Mutating a nanobody against Immunity protein 53

The target is Immunity protein 53 from Actinomycetes: MDQATARQRWMQQHMTSWLRLAATLRSEGWEAQVTCEAAPVQVEGRLPSGERFYFRARHSDVSLGIGGEDPADIPEWEESESHEEASWLPATDGEAIIRRLALRYAGG

The starting binder is a nanobody, numbered sequentially along its chain: QVQLVESGGGSVQAGGSLRLSCAASGKISSIFTVGWFRQAPGKEREGVAALVIYGGRPYYADSVKGRFTVSLDNAKNTVYLQMNSLKPEDTALYYCAATDSRTIYFRSPASYAYWGQGTQVTVSA

Every structure and binding outcome here comes from prediction, and none from measurement.

The first variant carries P58R, in CDR2 of the binder, where the proline only grazes target A72. The mutation is predicted to make the binder bind better, and this variant becomes the running best, the base for further mutations. R58 also just grazes A72, so its own contacts do not explain the gain. Elsewhere, binder R57 gains a hydrogen bond to target S80, and binder F106 a backbone hydrogen bond to target E76, which suggests an indirect effect on how the loops sit.

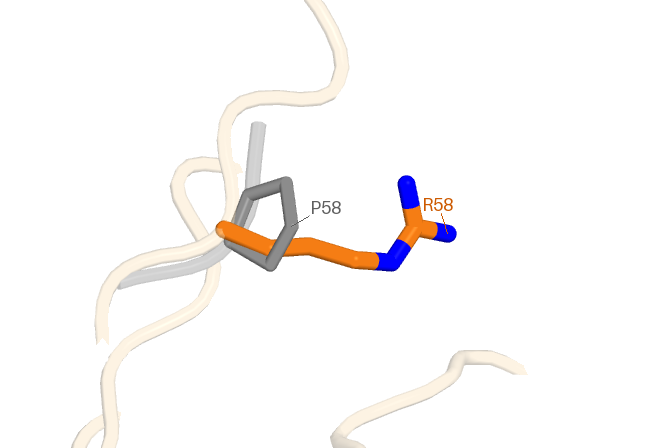
P58R, with the old side chain gray and the new one orange; target residues, blue in the close-ups, are too distant to appear here. The close-ups each come from a single predicted structure, whose polar contacts are dashed; the discussion ignores those that don't recur across predictions.

R107A changes a CDR3 arginine that lies against target I74, hydrogen bonds to its backbone and forms a salt bridge with target E76. With R107A, the binder's predicted hold loosens greatly, and the arginine stays. The variant cannot be placed reliably on the target. A long, positive side chain probably suits this acidic spot, and alanine has neither reach nor charge.

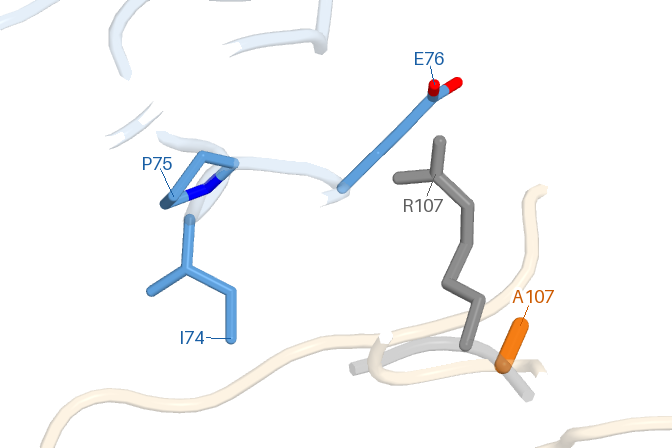
R107A beside target I74, P75 and E76.

Y59H and I104S come together. In CDR2, Y59 rests on target A72 through P75 and E78, and hydrogen bonds to target R56 and E78. In CDR3, I104 pairs its backbone with that of E78. Predicted binding trails far behind the running best, and both mutations are dropped. No dependable complex emerges. Histidine may cover too little of the tyrosine's broad patch, although the serine could also be responsible.

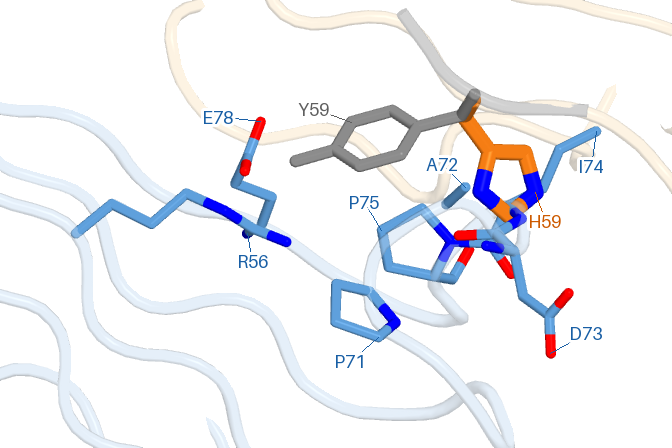
Y59H, overlaid on the earlier pose, with target R56, P71 through P75 and E78.

The next variant combines R57S and R107V. Binder R57, in CDR2, lies against the like-charged target R56, forms salt bridges with target D61 and E78, and hydrogen bonds to S80. Binder R107 engages target I74 and E76. The pair sharply lowers predicted affinity and is discarded. The binding geometry is uncertain, but removing positive charge from an acidic interface is a plausible cause. Since losing R107 alone is already costly, the share due to R57S is unknown.

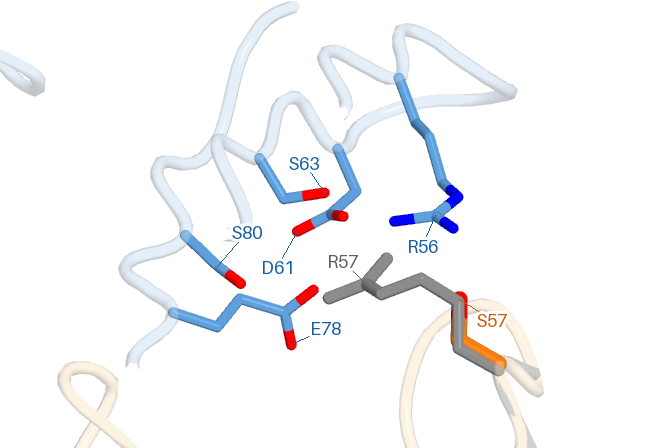
R57S, overlaid on the earlier pose, with target R56, D61, S63, E78 and S80.

I104N and F106L both fall in CDR3. I104 makes its backbone bond to target E78, while F106 sits against target I74, P75 and E78 and pairs its backbone with E76. After these mutations, the binder is expected to show a large loss in affinity, so the running best stands. Its position on the target is unresolved. The new side chains may support the loop's backbone pairing less well, but their effects cannot be separated.

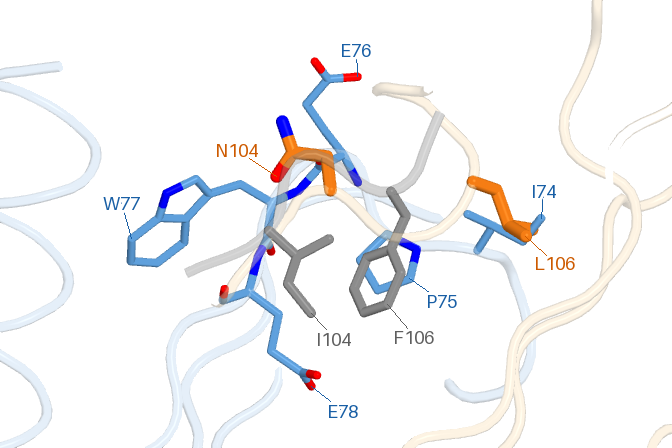
I104N and F106L, overlaid on the earlier pose, with target I74 through E78.

Another variant joins R57H to F106L, changing the arginine that bridges to target D61 and E78 and the ring that covers target I74 and P75. If these mutations go ahead, the running best is predicted to remain by far the better binder, so neither is kept. There is no trustworthy pose to inspect. Histidine, shorter and mostly neutral, would probably lose the salt bridges, though the leucine may contribute too.

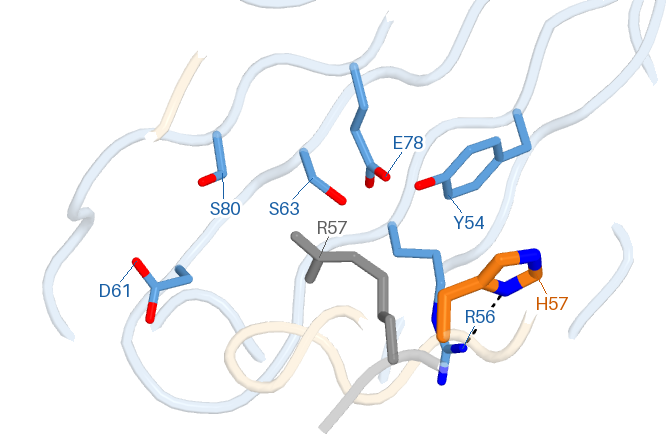
R57H among target Y54, R56, D61, S63, E78 and S80.

F32H and F106M each replace a phenylalanine. F32, in CDR1, leans on target S80, and F106 on target I74, P75 and E78. Together the mutations are predicted to make the binder bind better, and both enter the running best. H32 hydrogen bonds to S80, while M106 preserves the old packing and the backbone bond to target E76. Binder R57 shifts its hydrogen bond from target S80 to S63, and framework K65 settles against target A72 and D73. A polar ring plausibly suits the serine, and flexible methionine the nonpolar patch, but neither mutation can be credited alone.

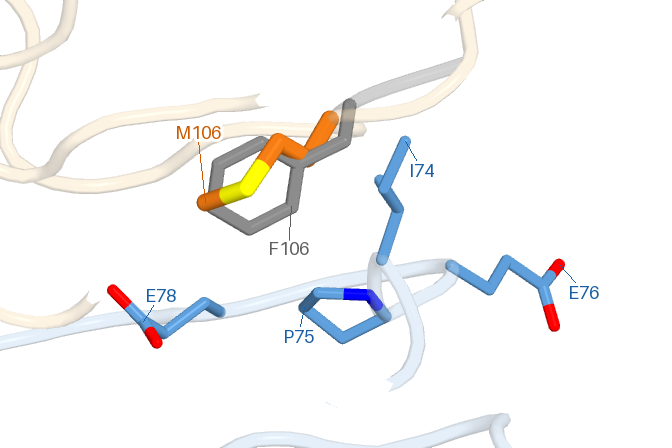
F106M with target I74, P75, E76 and E78.

V52Y and R58M alter CDR2 residues that only brush the target, at E78 and A72 respectively. With this pair, the modelled hold weakens greatly, and the running best is unchanged. The variant has no reliable placement, and such light contacts do not explain the loss. Tyrosine may be too bulky at position 52, or methionine may undo the benefit of R58.

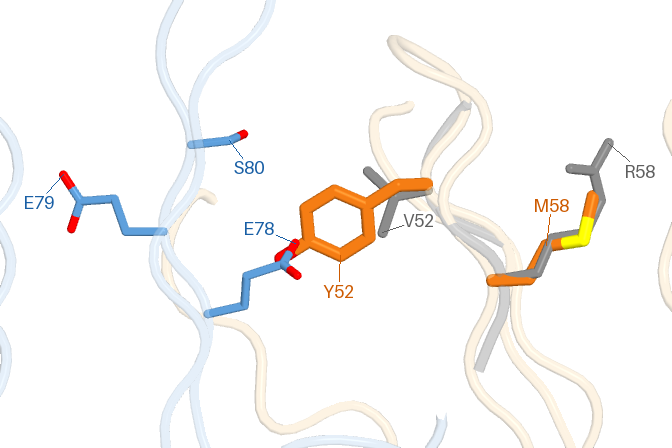
V52Y and R58M, overlaid on the earlier pose, with target E78, E79 and S80.

R107K changes the binder arginine that now lies along target I74, P75 and E76 and hydrogen bonds to the I74 backbone. Predicted binding resembles that of the running best, which keeps its arginine. K107 loses the hydrogen bond and the P75 contact, but still touches I74 and E76 and forms a salt bridge with E76. Set beside alanine, this suggests that length and positive charge matter more than arginine's particular head group.

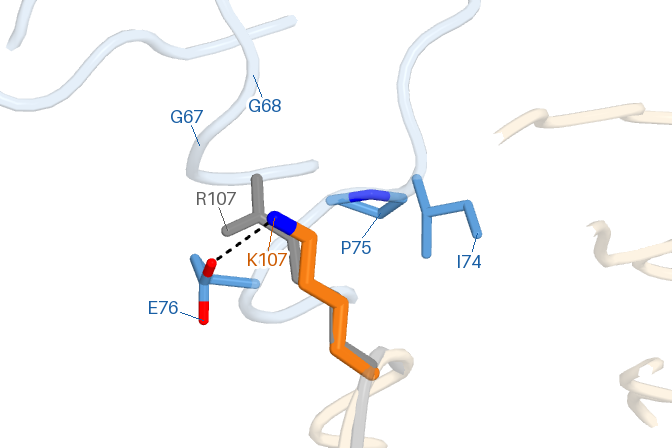
R107K with target G67, G68, I74, P75 and E76.

Y105P replaces a CDR3 tyrosine that rests against target E76 and W77. The mutation lowers computed affinity steeply and is not kept. P105 hardly reaches either residue. The lost packing is a likely cause, and proline may also strain a segment whose neighbours pair with the target's backbone.

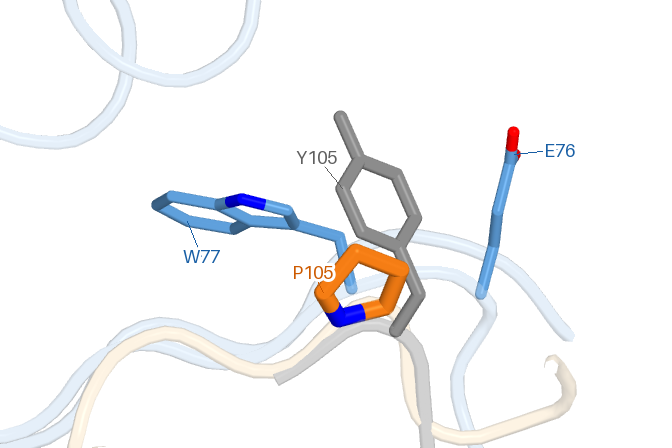
Y105P beside target E76 and W77.

R102V and R107Q are both in CDR3. R102 lies against target S80, pairs with its backbone and hydrogen bonds to target S82, while R107 covers target I74 through E76. After these mutations, the binder shows a large predicted loss in affinity, and both are set aside. No convincing arrangement of the complex is found. Each mutation removes a positive charge near acidic target residues, so either could account for the loss.

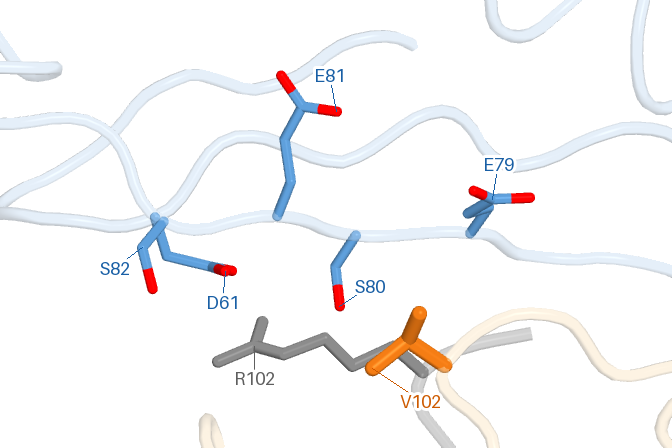
R102V with target D61 and E79 through S82.

V52I and I104L exchange one aliphatic side chain for another. Binder V52 is in marginal contact with target E78, and binder I104 bonds to its backbone. With this pair in place, the running best is expected to be much the better binder, and it is retained. The variant's pose is uncertain, and the contacts offer no explanation, since leucine can make the same backbone bond. Side-chain shape at either position may help to hold the loops in place.

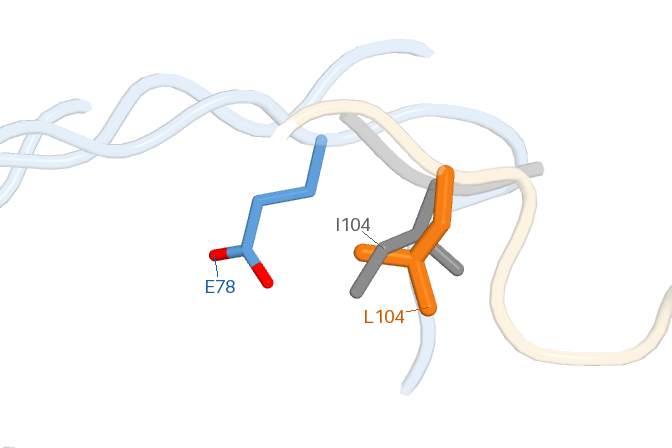
I104L beside target E78.

R102S and T103N change neighbours in CDR3. R102 contacts target S80 and S82, and T103 nestles against target W77 and E79, hydrogen bonding to E79. The mutations are predicted to make the binder bind far worse, and neither is carried forward. S102 keeps the backbone bond to S80 but loses the packing there and the bond to S82. N103 still touches both target residues, with its hydrogen bond moved to W77. Backbone pairing alone seems insufficient, though the loss cannot be assigned to one mutation.

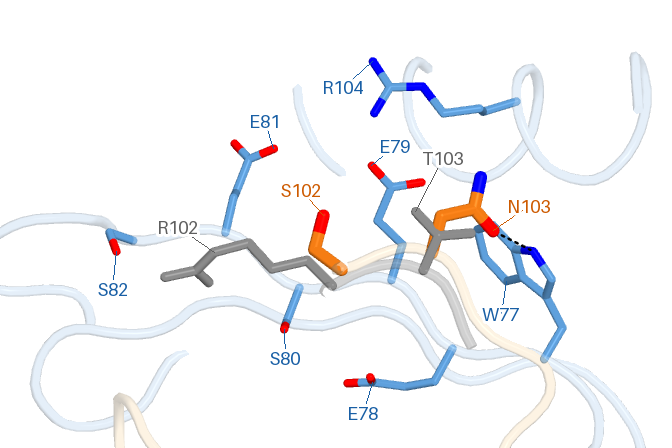
R102S and T103N with target W77 through S82 and target R104.

Y105D and R107Y replace the binder tyrosine on target E76 and W77 and the binder arginine along target I74 through E76. With them, the predicted hold loosens drastically, and the variant is dropped. It cannot be positioned with confidence. Charge is a likely reason, since the pair adds an acid and removes a base near E76, and the loss of the ring at position 105 may compound this.

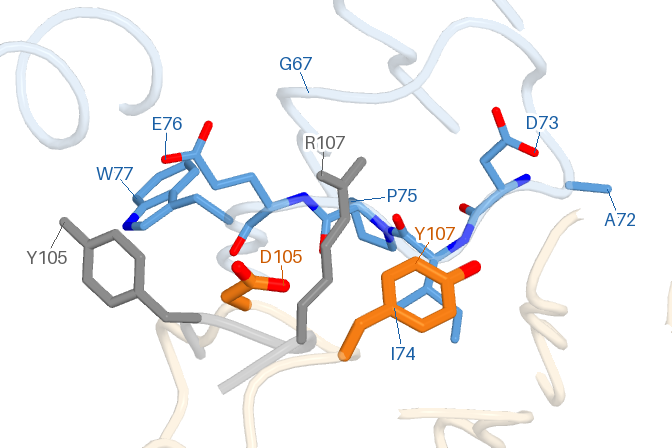
Y105D and R107Y, overlaid on the earlier pose, with target G67 and A72 through W77.

H32L comes with R57N. Binder H32 hydrogen bonds to target S80, while binder R57 touches target R56, bridges to D61 and E78 and hydrogen bonds to S63. Modelled binding falls far short of the running best, which stays as it is. No well-defined complex results. Leucine's side chain cannot hydrogen bond and asparagine cannot form salt bridges. Because earlier designs tolerate a nonpolar residue at position 32, R57N is the likelier cause, although it is not tested alone.

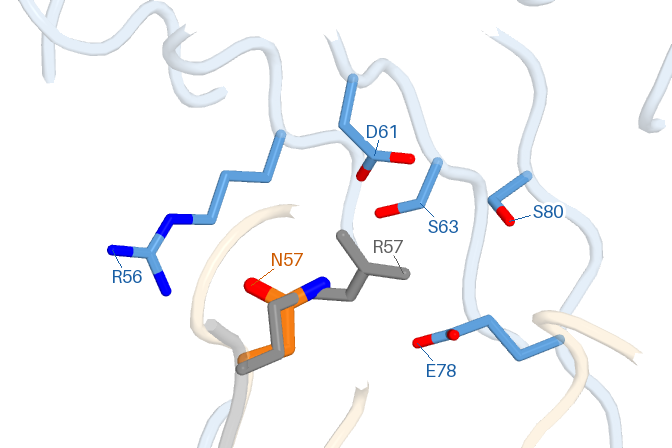
R57N, overlaid on the earlier pose, with target R56, D61, S63, E78 and S80.

Y54W and T103H both enlarge a side chain. Binder Y54, in CDR2, skims target D61, and binder T103 contacts target W77 and E79. The pair lowers predicted affinity and is not adopted. W54 now rests on D61, and H103 hydrogen bonds to W77 and E79 and also reaches target R104. However, binder Y105 loses its packing against target E76. The added bulk may make local contacts at the expense of the neighbouring fit.

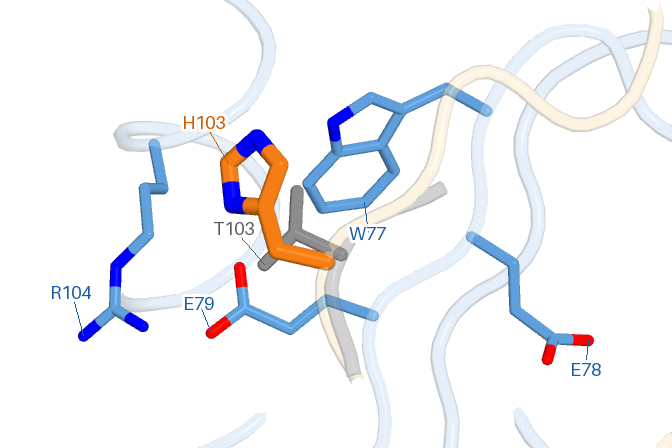
T103H with target W77, E78, E79 and R104.

Y105N puts a small amide in place of the binder ring that lies on target E76 and W77. After Y105N, the binder is expected to lose a great deal of affinity, so the tyrosine remains. The variant has no reliable pose. Both asparagine and proline fare badly as single mutations here, which points to the missing ring as their shared problem.

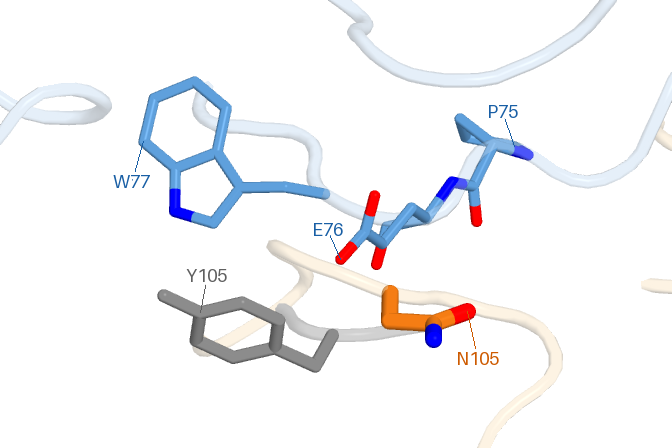
Y105N, overlaid on the earlier pose, with target P75, E76 and W77.

The best design overall carries F32H, P58R and F106M. It is predicted to bind better than the starting nanobody, and its interface is modelled with confidence.

Its sequence is: QVQLVESGGGSVQAGGSLRLSCAASGKISSIHTVGWFRQAPGKEREGVAALVIYGGRRYYADSVKGRFTVSLDNAKNTVYLQMNSLKPEDTALYYCAATDSRTIYMRSPASYAYWGQGTQVTVSA

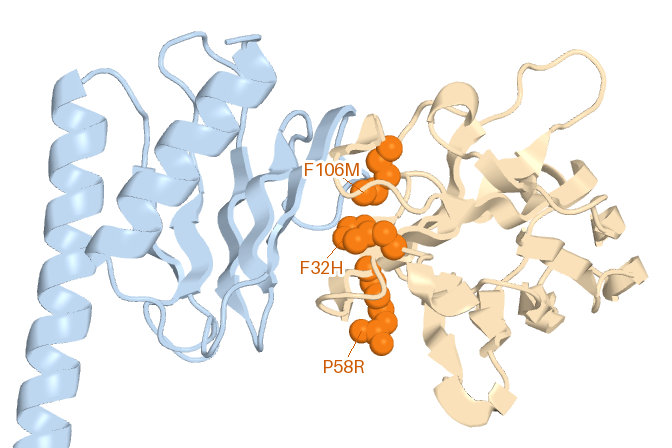
The whole final complex, with the target pale blue, the binder pale orange and the side chains that differ from the start as orange spheres.

The predictions favor a binder whose CDR3 runs along the target's acidic strand, with the backbones of binder residues 102, 104 and 106 bonded to target S80, E78 and E76. The clearest side-chain preferences come from single mutations: tyrosine at binder position 105 to cover target E76 and W77, a long positive residue at 107, either arginine or lysine, and arginine over proline at 58, probably for indirect reasons. A hydrogen-bonding histidine at 32 and a flexible, nonpolar methionine at 106 are favored as a pair.

With less certainty, because their mutations come in pairs, the predictions favor keeping binder R57 for its salt bridges to target D61 and E78, binder Y59 across the target loop from A72 to P75, and binder R102, T103 and I104 along the strand. Framework Y60 and K65 also contact that loop, but are untested. The changes to avoid are those that strip positive charge from the interface, remove the ring at 105 or add bulk at 52, 54 and 103, though the evidence on bulk also comes only from paired mutations.